The target is a bacterial DUF5615 domain-containing protein.

Target sequence: MKLLLDENLSDRIVSRIIDLYPDSKHVKTLGLINTDDTVIWNYAKTHGFIIVSKDSDFHQRSLLYGHPPKFIYLRVGNCPTSLIIQTLRDNRDTITQFEGRHTESLLILTSGKAAAQG

Starting nanobody sequence: QVQLVETGGGLVQPGGSLRLSCTASGFNSSGYASNWVRQAPGKGLEWLSGISADGGDTYYADSVKGRFTISRDNAKNTLYLQMNSLQPDDTAVYFCAKRRETRSGNVITQGSPIWGQGTQVTVSS

Co-folded model of the target and the binder:
């Protein structure tokens, strides 16, 4: 499964997760920085990416249109990049199950009590 | 047969109020996150408001915050939108949309939306 990381996440995340999520990319690598969210949405749809972002605009698109693409919404607040990396690594099995279930369009990961452990 | 039916639309004067209802049939919608969406003439879909499956969280677009109130009555399998202080640019077809929701700790998943057919709201003097 391959993730497309949005510009509100560090592009350095990809190298720290590529062992679990091969072929994942950041929008910067694709030349899509400062690009309309519609363009990013359609790119992910066409190329089979799951979008990962903290951006509410992708959340609203998922609410309106479902999948494809599937969306992973990070509701983690303002946190270090290392916590985002750990969240994606710790939730590998959850994300794999999410990808495989054609009835699921949106996965929300929050920073509740589990985030306090970090 | 799974169906969402919106009612309560109509013609109203500027400054007026309407209450929209969305009744689900053929399924129990208590496990569904629910949303109101509108489409003004010649425009795309605009998300307005959402409510979690358990009713504990409500969300509003900035354009309607303070004027519109979302609520649900699970016993009647019905979603509501109270619309106050209506203006001509609120004229649109209003849709409800529902998504199956599952919560487990810090993980929430939602399915693809089920749509109603819409109800017309016209705000005109």
């Amino acid at each position: 499964m391959k993730l497309l990381l949005d510009e509100n996440l560090s592009d350095r995340i990809v190298s720290r997760i590529i062992d679990l999520y091969p072929d994942s990319k950041h929008v910067k690598t694709l030349g899509l920085i400062n690009t309309d969210d519609t363009v990013i949405w359609n790119y992910a749809k066409t190329h089979g990416f799951i979008i990962v972002s903290k951006d509410s605009d992708f959340h609203q698109r998922s609410l309106l249109y479902g999948h494809p693409p599937k969306f992973i919404y990070l509701r983690v607040g303002n946190c270090p990049t290392s916590l985002i990396i750990q969240t994606l690594r710790d939730n590998r099995d959850t994300i794999t199950q999410f990808e495989g279930r054609h009835t699921e369009s949106l996965l929300i990961l929050t920073s509740g009590k589990a985030a306090a452990q970090g | 047969q799974v169906q969402l039916v919106e009612t309560g639309g109509g013609l109203v004067q500027p400054g007026g109020s309407l209450r929209l209802s969305c009744t689900a049939s053929g399924f129990n919608s208590s496990g569904y996150a629910s949303n109101w969406v509108r489409q003004a003439p010649g425009k795309g879909l605009e998300w307005l408001s959402g409510i979690s499956a358990d009713g504990g969280d409500t969300y509003y677009a900035d354009s309607v915050k303070g004027r519109f109130t979302i609520s649900r009555d699970n016993a009647k399998n019905t979603l509501y939108l109270q619309m106050n202080s209506l203006q001509p640019d609120d004229t649109a077809v209003y849709f409800c949309a529902k998504r199956r929701e599952t919560r487990s700790g810090n993980v929430i998943t939602q399915g693809s939306p089920i749509w109603g057919q819409g109800t017309q709201v016209t705000v005109s003097s």

Every structure and effect on binding here is computed, so take each as a plausible estimate rather than a measurement.

We begin with R99Y/I108Y, both in the binder's CDR3, which is computed to be unfavorable. R99 hydrogen-bonds to target S62 and lies against target L63 and L106; tyrosine engages only L63, bonding to its backbone. Y108 keeps the backbone pairing with target I108 and reaches target T110. The lost arginine contacts may be the cost, though either replacement could be responsible.

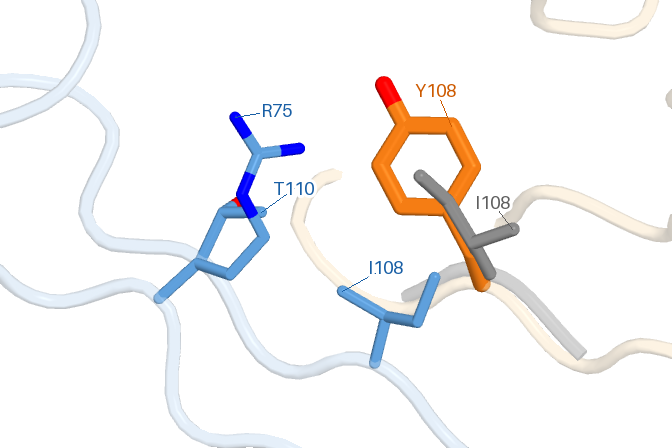
Binder I108Y, with the old side chain gray, the new one orange, and target R75, I108 and T110 blue. Each close-up shows one of several predicted models, with close polar atoms joined by dashes; some don't hold up in repeat predictions, and the text doesn't count them.

R99S/I108L is predicted to destabilize the complex. Leucine makes the same contacts with target I108 that isoleucine does, while serine has no lasting contact with the target. It is plausibly too short to reach from position 99, and we keep the starting sequence.

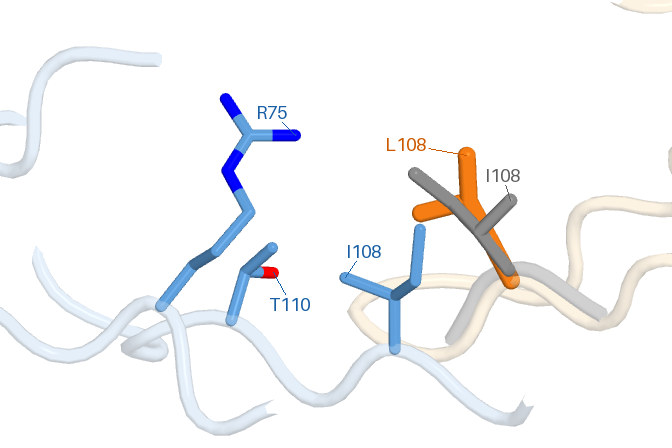
Binder I108L beside target R75, I108 and T110.

N35G/I108W is computed to be strongly unfavorable. In CDR1, glycine gives up a glancing contact with target L63, and the bulky tryptophan finds no partner beyond target I108. Binder R99 also trades a hydrogen bond to target S62 for one to the L63 backbone. These modest shifts do not explain so large a penalty.

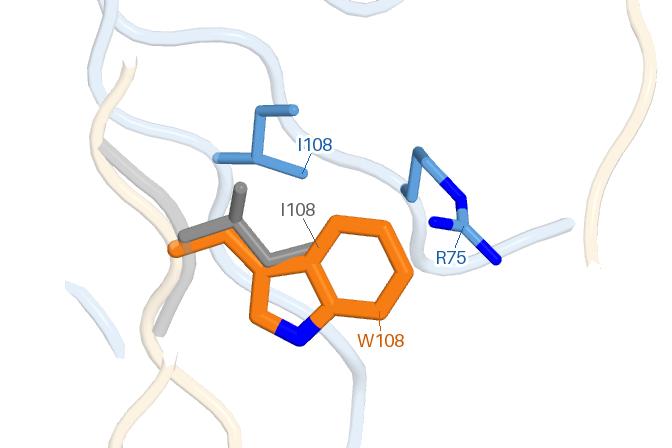
Binder I108W with target R75 and I108.

T109I/S112T, in CDR3, is predicted to stabilize the complex and becomes the parent sequence. Isoleucine keeps threonine's contact with target E104 and adds target L107, a natural partner for a nonpolar side chain. Position 112 exchanges its hydrogen bonds to target S105 for a backbone pairing with target T103, and binder V107 also settles against target L107. Better packing, the new pairing, or both may account for the gain.

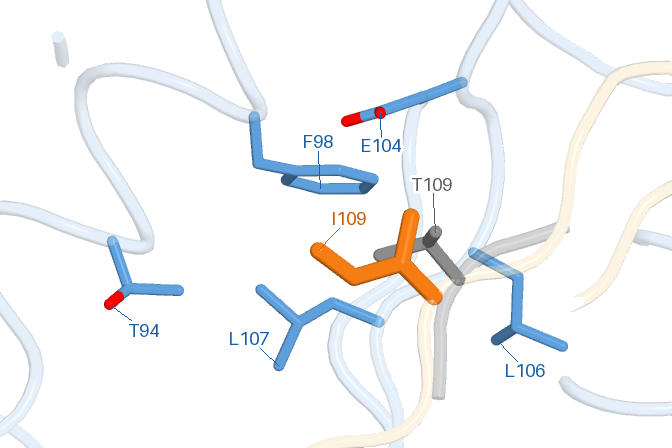
Binder T109I among target T94, F98, E104, L106 and L107.

From this parent sequence, I109A/P113L is computed to be highly unfavorable. Alanine still meets target E104 but falls short of L107. Leucine at 113 keeps proline's contact with target L63 and loses G66. We may be paying for lost hydrophobic packing, for a looser loop without the proline ring, or for both.

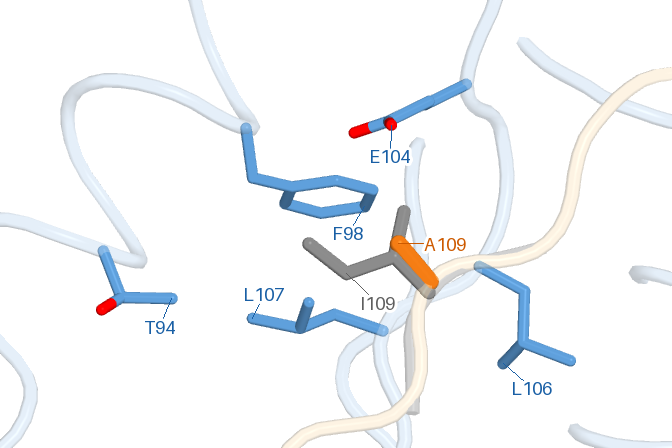
Binder I109A among target T94, F98, E104, L106 and L107.

For R99L/T112H, the prediction is a less stable complex. Leucine retains target L63 but lets go of S62 and L106. Histidine reaches target G66 and H67 and hydrogen-bonds to S105, at the expense of the backbone pairing with T103. Apparently the new contacts do not make up for the old ones.

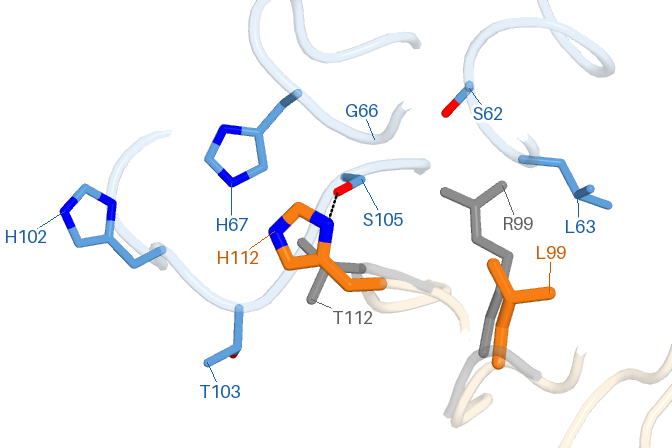
Binder R99L/T112H with target S62, L63, G66, H67, H102, T103 and S105.

The CDR3 variant A97F/G105M is computed to be unfavorable. Where alanine grazes target L63, phenylalanine rests on both L63 and L64, and methionine brushes target T110 where glycine has no regular partner. However, binder N35 loses target L63, and binder R99 shifts its hydrogen bonding from the target's S62 side chain to the nearby backbone. The added bulk may be displacing its neighbors.

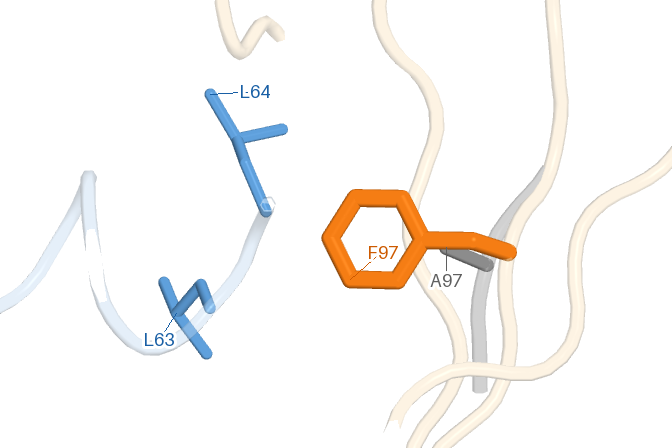
Binder A97F next to target L63 and L64.

I109V/P113F is predicted to destabilize the complex substantially. Valine, though smaller, still touches target E104 and L107. Phenylalanine keeps target L63 but loses G66, while binder R99 parts from target S62 and binder N35 from target L63. Both variants so far that remove P113 fare badly, but both also shrink I109, so we cannot separate the causes.

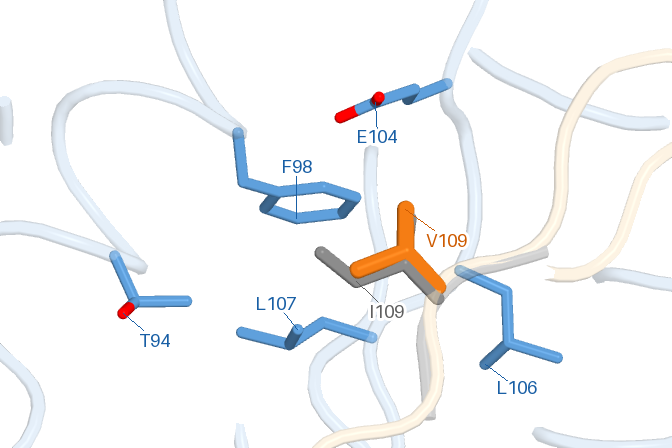
Binder I109V among target T94, F98, E104, L106 and L107.

S52T/Q110L is computed to be favorable, and we carry both replacements forward. In CDR3, leucine preserves glutamine's backbone bonds to target S105 and L106 and its packing against L106, and adds target G118. In CDR2, T52 now skims target A116. Binder A33, W47 and D57 also pick up contacts along the target's C-terminal tail, although W47 leaves target Q60. A nonpolar side chain at 110 may help seat that tail.

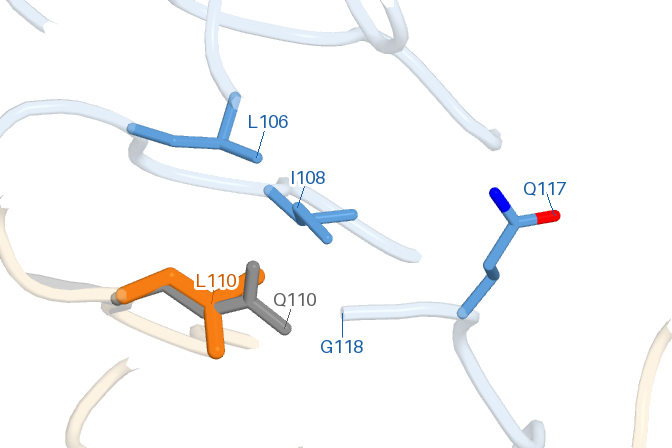
Binder Q110L with target L106, I108, Q117 and G118.

D57N/R99H is predicted to stabilize the complex, giving us a new parent sequence. Asparagine removes a negative charge from CDR2 and touches target A115 more lightly. Histidine gives up target S62 and L106 but stays against L63 and hydrogen-bonds to its backbone. Tyrosine makes that bond too, in an unfavorable variant, so the bond alone is an unlikely explanation. The gain may come from a wider adjustment: binder L45 meets target Y65, G111 bonds to target S105, and T112 leans on target T103, even as binder N35 and W47 lose contacts.

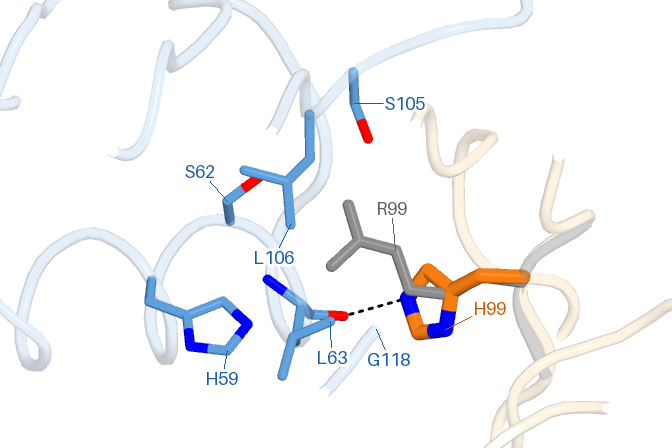
Binder R99H with target H59, S62, L63, S105, L106 and G118.

G111S/T112P leaves the predicted stability essentially unchanged, so the parent sequence stays. Serine keeps glycine's backbone bond to target S105. Proline, which has no amide hydrogen, loses the pairing with target T103 but sits against T103 and S105. An added backbone hydrogen bond from binder L110 to target S105 may help compensate.

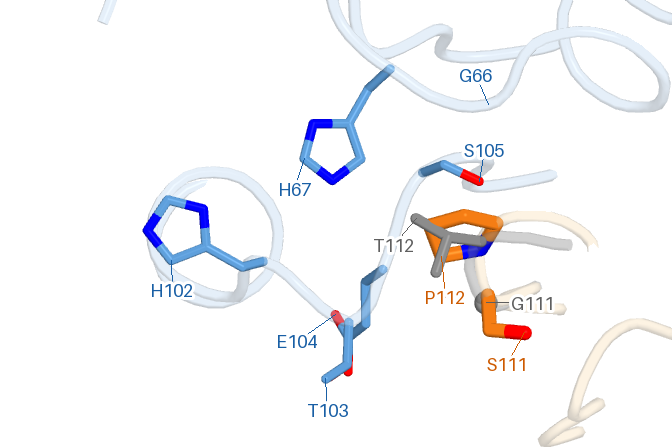
Binder G111S/T112P with target G66, H67, H102, T103, E104 and S105.

H99Q/T112P is computed to be very unfavorable. Glutamine touches target L63 without histidine's hydrogen bond, and proline again forfeits the pairing with target T103. Binder L45 and G111 lose their links to target Y65 and S105. Since proline is tolerated alongside G111S, suspicion falls on H99Q, though it is not tested alone.

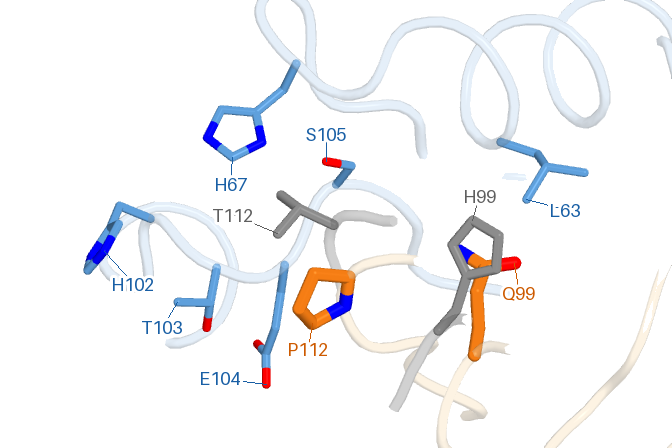
Binder H99Q/T112P with target L63, H67, H102, T103, E104 and S105.

With H99E/N106H, a large destabilization is predicted. H106 retains asparagine's backbone bonds to target T110 and adds a contact with target G112. Glutamate stays against target L63 but loses the hydrogen bond, as expected of a carboxylate that cannot donate to a backbone carbonyl. The same binder L45 and G111 contacts disappear, suggesting that H99 helps hold that arrangement.

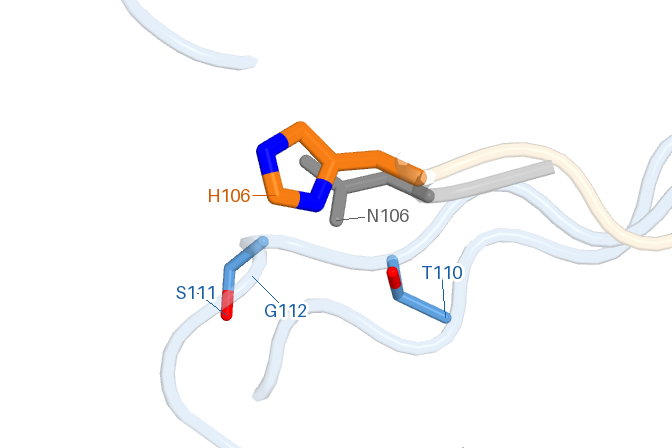
Binder N106H beside target T110, S111 and G112.

N57D/P113R is computed to be unfavorable. The restored aspartate only grazes target A115 and A116. Arginine replaces proline's light touch on target L63, L64 and G66 with a bond to the L64 backbone and packing against Y65. Meanwhile binder L45 loses target Y65, and binder G111 and T112 each give up an interaction. Arginine may compete with L45, or the loop may need proline's stiffness.

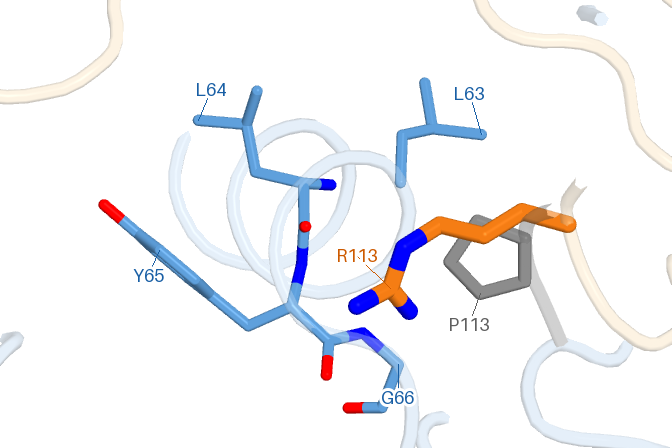
Binder P113R with target L63, L64, Y65 and G66.

Y59F/G111Y is predicted to destabilize the complex greatly. In CDR2, phenylalanine still lies against target Q117 but lacks the hydroxyl that bonds to its backbone. Y111 contacts target T103 and E104 and hydrogen-bonds to E104, while glycine's backbone bond to target S105 disappears. Either lost bond could matter, as could strain from a large residue in glycine's place.

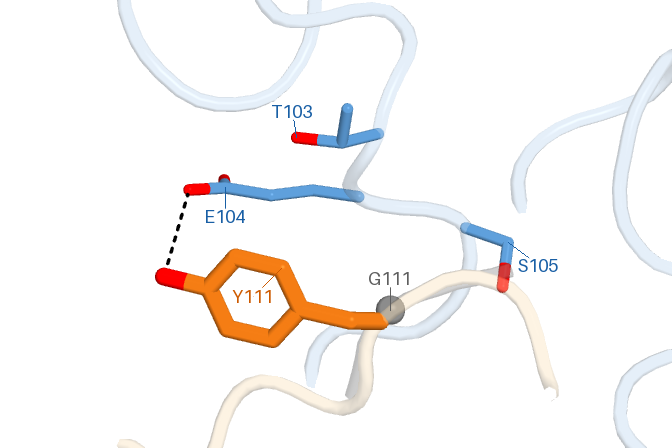
Binder G111Y beside target T103, E104 and S105.

The best design overall carries S52T/D57N/R99H/T109I/Q110L/S112T. It is computed to be far more favorable than the start, and its interface is predicted with confidence.

Final sequence: QVQLVETGGGLVQPGGSLRLSCTASGFNSSGYASNWVRQAPGKGLEWLSGITADGGNTYYADSVKGRFTISRDNAKNTLYLQMNSLQPDDTAVYFCAKHRETRSGNVIILGTPIWGQGTQVTVSS

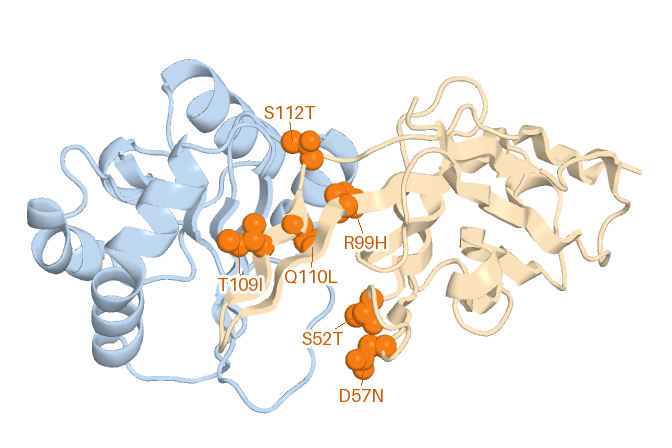
The final complex, with the target pale blue, the binder pale orange, and side chains that differ from the start as orange spheres.

So what does this target want? The predictions favor a CDR3 that runs along the target from T103 to T110, held by backbone hydrogen bonds from binder positions 106, 108 and 110 to 112. They favor aliphatic side chains on that stretch: isoleucine at 108, isoleucine at 109 against target L107, and leucine at 110 against target L106, followed by compact residues at 111 and 112. Around target L63 to Y65, they favor histidine at binder position 99, with the hydrophobic framework residues V37, L45 and W115 covering target L64. Binder Y59 and R103 supply hydrogen bonds to the backbone of the target's tail.

Because the replacements come in pairs, the cautions are tentative. The predictions disfavor binders that shrink I109, replace P113, put glutamine or glutamate at 99, remove the Y59 hydroxyl, or add aromatic bulk at 97, 108 or 111, even where that bulk makes new contacts.